An aspartate on a strand, flanked by acidic neighbours and hydrophobic helical patches, marked this site on the polymerase nucleotidyl transferase domain-containing protein from Candidatus Desantisbacteria. Nothing was measured; all structures and binding outcomes were computed.

Target sequence: MNNTPIEILSKRGLIEKFCKKNGIIFLGVFGSFARNETKEESDIDILAKFEHIGGLLEFIRVEYELSDLLGRKVDLVEEKGIPDLLKERIEKEIMPIYERRR

Starting minibinder: NDAEREELIKELKFLAAAAFNLRYRINFYRRALAEARRRFAEAEADGDGEKARRERRYIIVIIEKIRYLIRKFIRTLREYRRVAKKLA

In silico complex, binder last:
Amino acid sequence: MNNTPIEILSKRGLIEKFCKKNGIIFLGVFGSFARNETKEESDIDILAKFEHIGGLLEFIRVEYELSDLLGRKVDLVEEKGIPDLLKERIEKEIMPIYERRR
Amino acid sequence: NDAEREELIKELKFLAAAAFNLRYRINFYRRALAEARRRFAEAEADGDGEKARRERRYIIVIIEKIRYLIRKFIRTLREYRRVAKKLA
Repeated sequence: MNNTPIEILSKRGLIEKFCKKNGIIFLGVFGSFARNETKEESDIDILAKFEHIGGLLEFIRVEYELSDLLGRKVDLVEEKGIPDLLKERIEKEIMPIYERRR
Repeated sequence: NDAEREELIKELKFLAAAAFNLRYRINFYRRALAEARRRFAEAEADGDGEKARRERRYIIVIIEKIRYLIRKFIRTLREYRRVAKKLA
């Protein structure tokens, strides 16, 4: 199987619309899901870059709504503020699912 | 051997950074929980049922996330100790 889960591929149009609506400029899957090491129904680790995000509860709303859209629990991590050692490991395995063109 | 020891040290540094990040994230969600609880109380005082239901939903979601992150943090510390024993 490819490293992009089929449910994410089938929803690319909806993901794009969601990202544009919410000021998201990048989403990428990482962790066990990106490595195809998860059991069925495992949470999805997703790295997000925001152009703008309104606050604590807005981030949580985005995480919740993205989980609902994907049909799986999402563990959303904002790229800003991640320790360098974690970022380096994430970047080696990250699978982009949305990236705004400029 | 030196190569194995060096790889274990690298893994300890990574696990420490991961644990630190999880602690940071738990604190983020604890602050969000306090904000959601404050907004819930405000909504009830205002008689705004729709806002109160929205804030209660945030409270529930945030509590579940905190529990999940705490479990992740405990697993990370356990793995750190396991790797550290290999260096002893």

That aspartate, target D75, formed salt bridges with R25 on the binder's first helix and K65 and K72 on its second. Below, target residues are labelled as such; all others are the binder's.

The F14H/R25M/Y58L/Y68H candidate showed greatly reduced predicted binding. Originally, F14 had rested against target L86 and R89, Y58 against target I60 and R61, and Y68 against target D43 and D75. No reliable pose emerged, so the loss of R25's salt bridge was only a suspected cause.

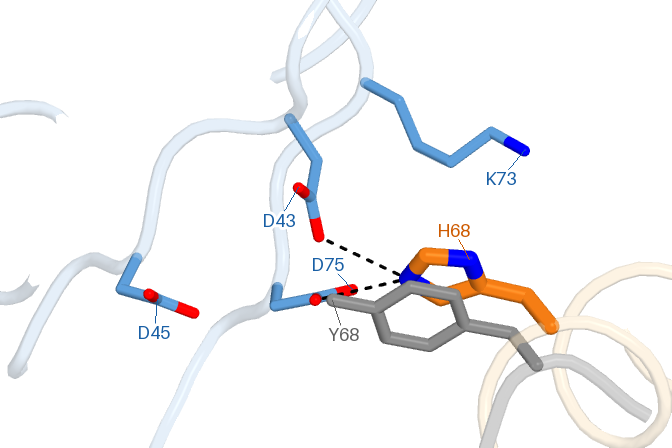
Y68H near target D43, D45, K73 and D75, with the old side chain gray, the new orange and target residues blue. The close-ups each come from a single predicted structure, whose polar contacts are dashed; the discussion ignores those that don't recur across predictions.

Compared with the starting design, the binder carrying N21H/A32G gained predicted affinity and became the incumbent. H21 kept asparagine's contacts with target P83 and L86, while G32 gave up most packing against target L56. A18 reached target L86, E64 paired with target K73, and A36 left target L57, suggesting that the helices had resettled.

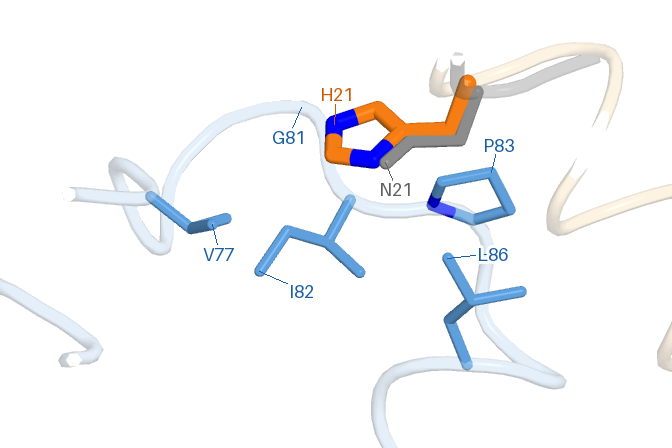
N21H beside target P83 and L86.

With K13L/F14I/F28I/R39Y present, the modelled hold stayed about the same, and the incumbent remained. I14 traded target L86 for L85, I28 lost phenylalanine's packing against target L56 and F59, and Y39 left target L57. New contacts, including Y29 against target L56, may have compensated.

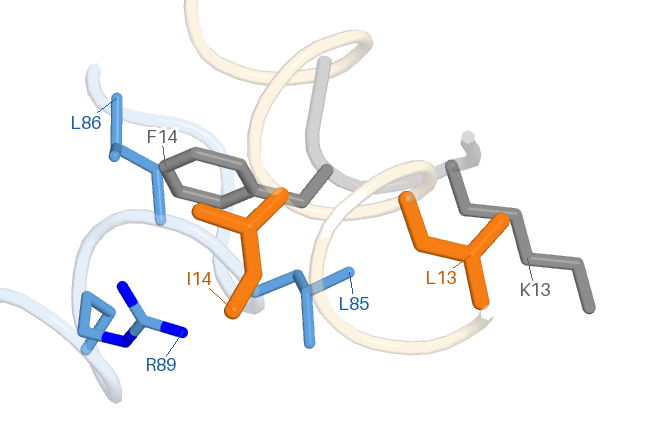
F14I and K13L near target L85, L86 and R89.

For K13V/R31K/E35M/Y68V, computed affinity roughly matched the incumbent's, and the swaps were dropped. M35 lay against target L57 as glutamate had. V68 lost tyrosine's packing against target D43 and D75, but K72 gained a salt bridge to target D43. The ring at 68 therefore seemed dispensable.

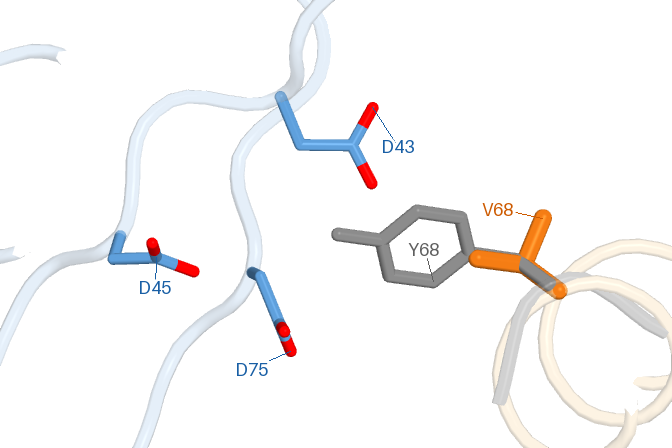
Y68V near target D43, D45 and D75.

The interface after H21F/R25E/G32A was predicted to be far less stable, and the binder could not be placed confidently. H21 had touched target P83 and L86, while R25 had engaged target D75 and the backbone of target L76. Glutamate facing that aspartate would plausibly be repelled, though the larger ring at 21 could also have contributed.

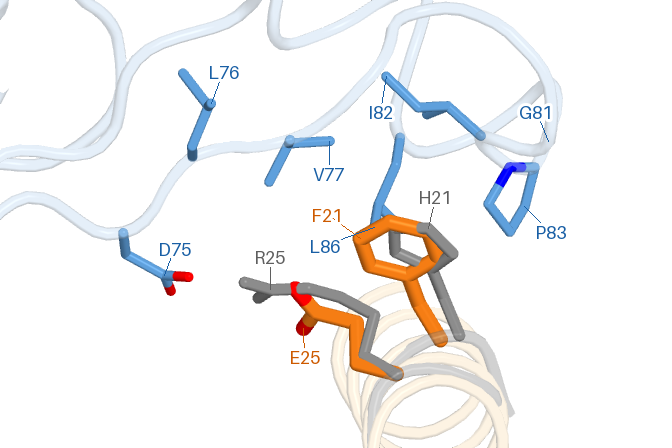
H21F and R25E with target D75, L76, P83 and L86.

The K13Y/Y68M candidate was expected to bind about as well as the incumbent and was not kept. Position 13 still only grazed target L85. M68 retained contact with target D75 but not D43, again suggesting a tolerant position.

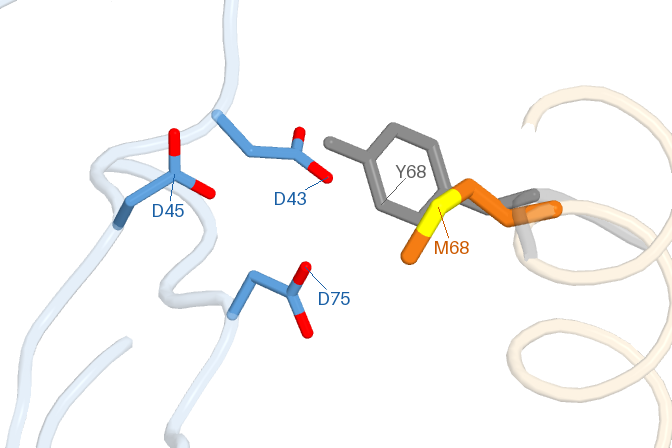
Y68M near target D43, D45 and D75.

The K13M/R31E/E35S/V61L candidate showed reduced binding in the model. M13 gained packing against target L85, and L61, like valine, met target Y64. Serine at 35 no longer reached target L57, a plausible cost, although K13L/F14I/F28I/R39Y had lost that contact without a net penalty.

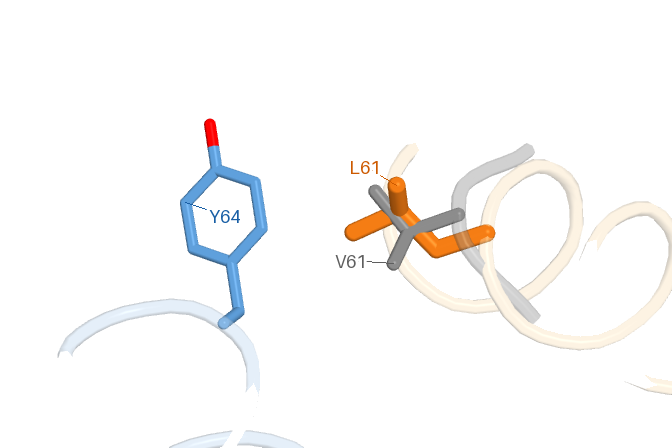
V61L beside target Y64.

Relative to the incumbent, the binder carrying A18V/Y29E/R39V/E64Q suffered a large loss of predicted affinity. Y29 had covered target I60 and hydrogen-bonded to target E63; E29 instead brought a negative charge close to that glutamate, probably repelling it. The salt bridge to target K73 also disappeared, and packing at 18 and 39 thinned.

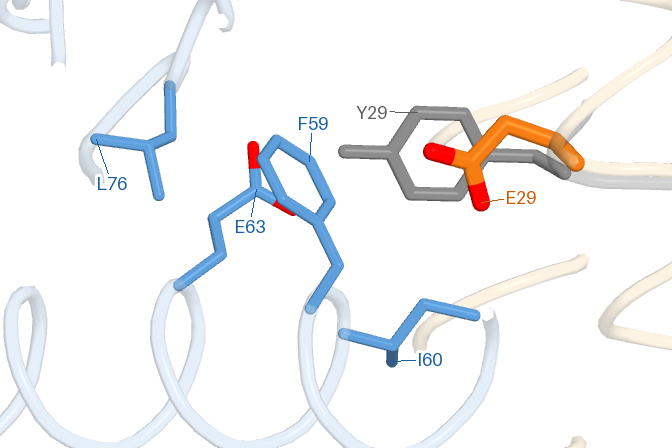
Y29E among target F59, I60, E63 and L76.

With A17L/Y29R/E64S/K72M in place, the predicted hold loosened sharply, leaving no dependable pose. The swaps removed the tyrosine, enlarged the residue against target L85, and eliminated the charges paired with target K73, D45 and D75. Any attraction between R29 and target E63 was apparently insufficient.

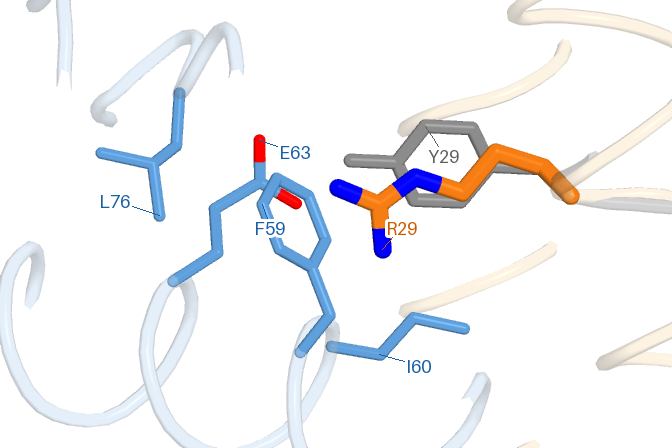
Y29R laid onto the earlier design's pose, near target F59, I60 and E63.

For H21Q/I62W, computed affinity fell far below the incumbent's. H21 had sat against target P83 and L86, and I62 against target I60. Losing the histidine ring or crowding in tryptophan could have hurt, but no trustworthy pose was available to distinguish them.

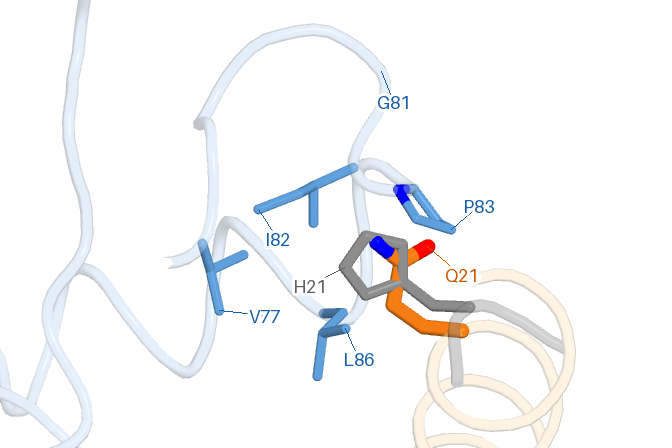
H21Q near target I82, P83 and L86.

After R25Q/Y58D, the modelled interface was much less stable. Neutral Q25 lost arginine's salt bridge to target D75 and its hydrogen bond to the backbone of target L76. D58 added a salt bridge to target R61 and a hydrogen bond to target Y64, which seemingly could not compensate.

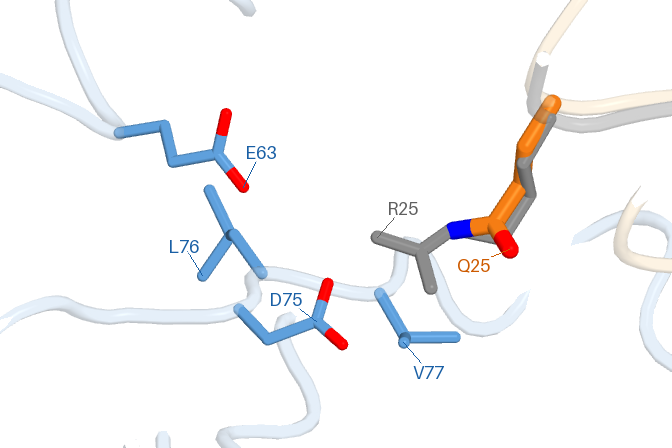
R25Q near target D75, L76 and V77.

The E11W/K72R candidate was predicted to bind much like the incumbent, which stayed. W11 replaced a salt bridge to target R89 with packing. R72 preserved lysine's pairing with target D45 and D75, suggesting that either positive side chain served.

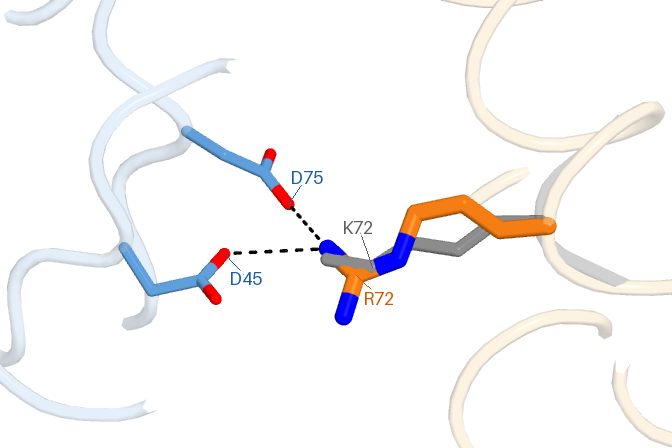
K72R beside target D45 and D75.

The R25W/Y58L candidate showed far weaker predicted binding. W25 leaned on target F59, abandoning target D75 and L76, while L58 shifted from target R61 to L57. Y68 also lost target D75. Hydrophobic bulk appeared a poor substitute for arginine's polar contacts.

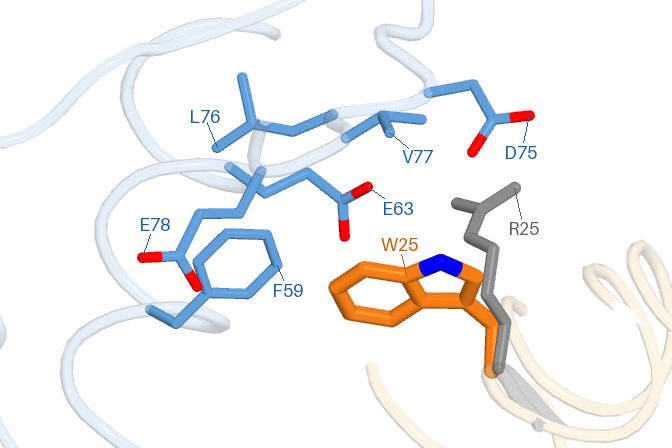
R25W among target F59, E63, D75 and L76.

Against the incumbent, the binder carrying F14Y/Y58L/Y68R/K85R gained computed affinity and was carried forward. Y14 kept target L86 and R89, L58 met target L57, and R85 made no lasting contact. R68 formed a salt bridge with target D43, possibly outweighing its closeness to the like-charged target K73. Since Y58L was tolerated here, R25W looked the likelier cause of the preceding loss.

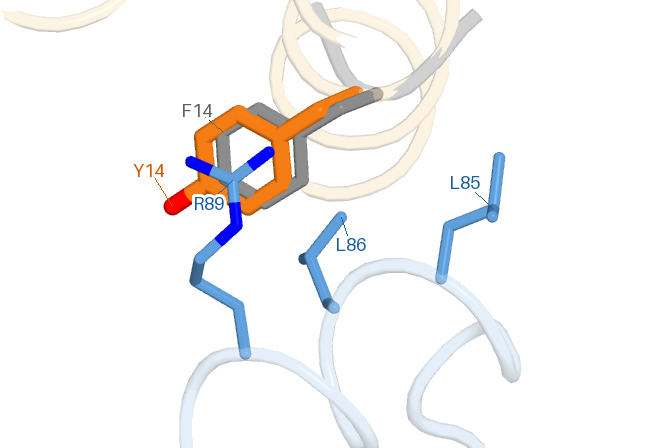
F14Y beside target L85, L86 and R89.

Once Y14L/A36L/R57M was introduced, the predicted hold loosened. L14 exchanged target L86 for L85, and M57 lost a glancing contact with target Y64. L36 settled against target L57, but L58 lost that residue and F28 lost target I60. Isoleucine at 14 had made the same exchange without net loss, so disturbed packing around L36 may have mattered.

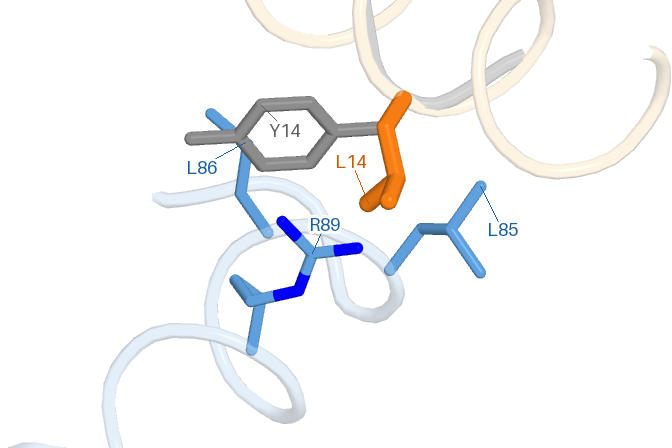
Y14L beside target L85, L86 and R89.

For N1S/Y14F/E64A/K72R, predicted affinity was about level, and the incumbent was retained. F14 and R72 preserved their predecessors' contacts, while positions 1 and 64 had no steady partner before or after. The tyrosine hydroxyl at 14 thus appeared to add little.

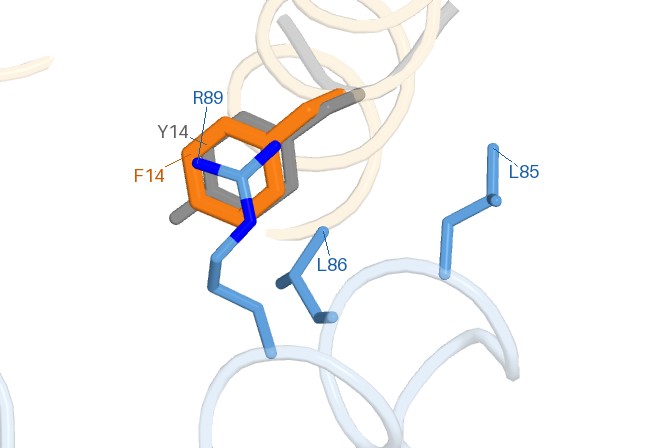
Y14F beside target L85, L86 and R89.

The interface after A17T/V61S/I62S was computed to be more stable, and this candidate became the incumbent. Alanine had touched target L85 alone; T17 also reached target P83 and L86. S61 stayed against target Y64, and as S62 receded from target I60, L58 took up that contact. Either better filling at 17 or a slimmer second helix could have helped.

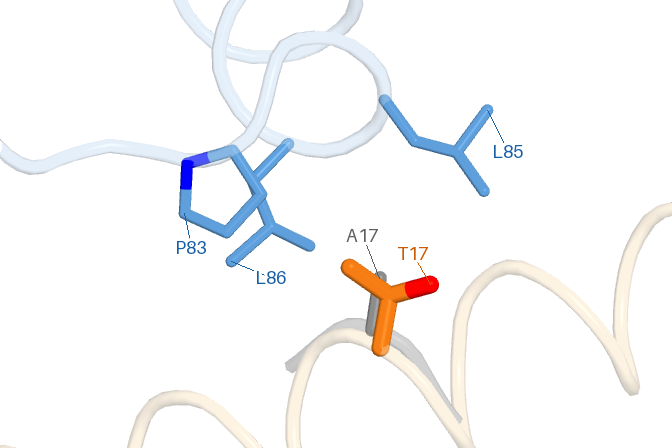
A17T beside target P83, L85 and L86.

The Y14D/T17W/R31F/E64D candidate was expected to bind far less avidly than the incumbent. D14 lost the ring's packing against target L86 and R89, W17 lost target L85, and E11's salt bridge to target R89 broke. F31 gained packing against target L56 and D64 still paired with target K73, so the damage probably lay around 14 and 17.

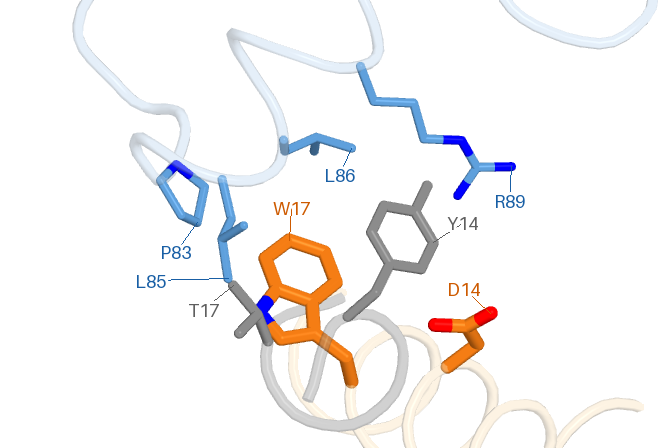
T17W and Y14D near target P83, L85, L86 and R89.

The best design combined F14Y/A17T/N21H/A32G/Y58L/V61S/I62S/Y68R/K85R. It had a confidently modelled interface and was predicted to bind far better than the start.

Final sequence: NDAEREELIKELKYLATAAFHLRYRINFYRRGLAEARRRFAEAEADGDGEKARRERRLIISSIEKIRRLIRKFIRTLREYRRVARKLA

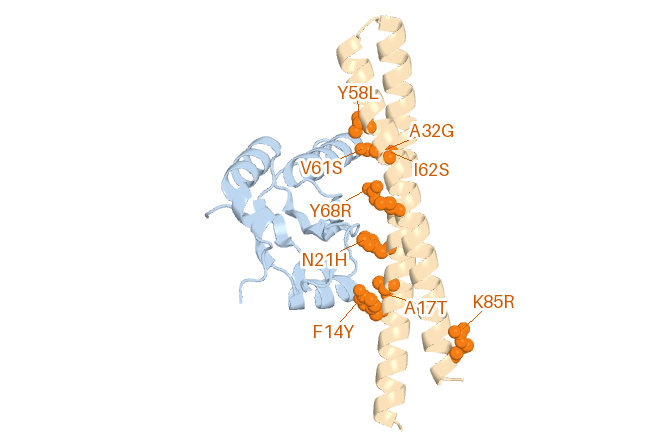
The final complex, with the target pale blue, the binder pale orange and side chains that differ from the start as orange spheres.

The predictions favored positive charge facing the target's acidic patch: R25 at target D75, lysine or arginine at 72 for target D45 and D75, and K65, never varied, at target E63 and D75. Position 68 was more forgiving, with arginine reaching target D43. Around these, they favored Y29 at target I60 and E63, and phenylalanine or tyrosine at 14, threonine at 17 and histidine at 21 along target P83 to R89. F28 and L58 supplied hydrophobic cover around target L56, L57 and I60, alongside small residues at 32, 61 and 62.

Because swaps always came in groups, these individual preferences remained inferences. The predictions argued most consistently against replacing R25, and also against replacing Y29, putting aspartate at 14, or adding bulk at 17 or 62.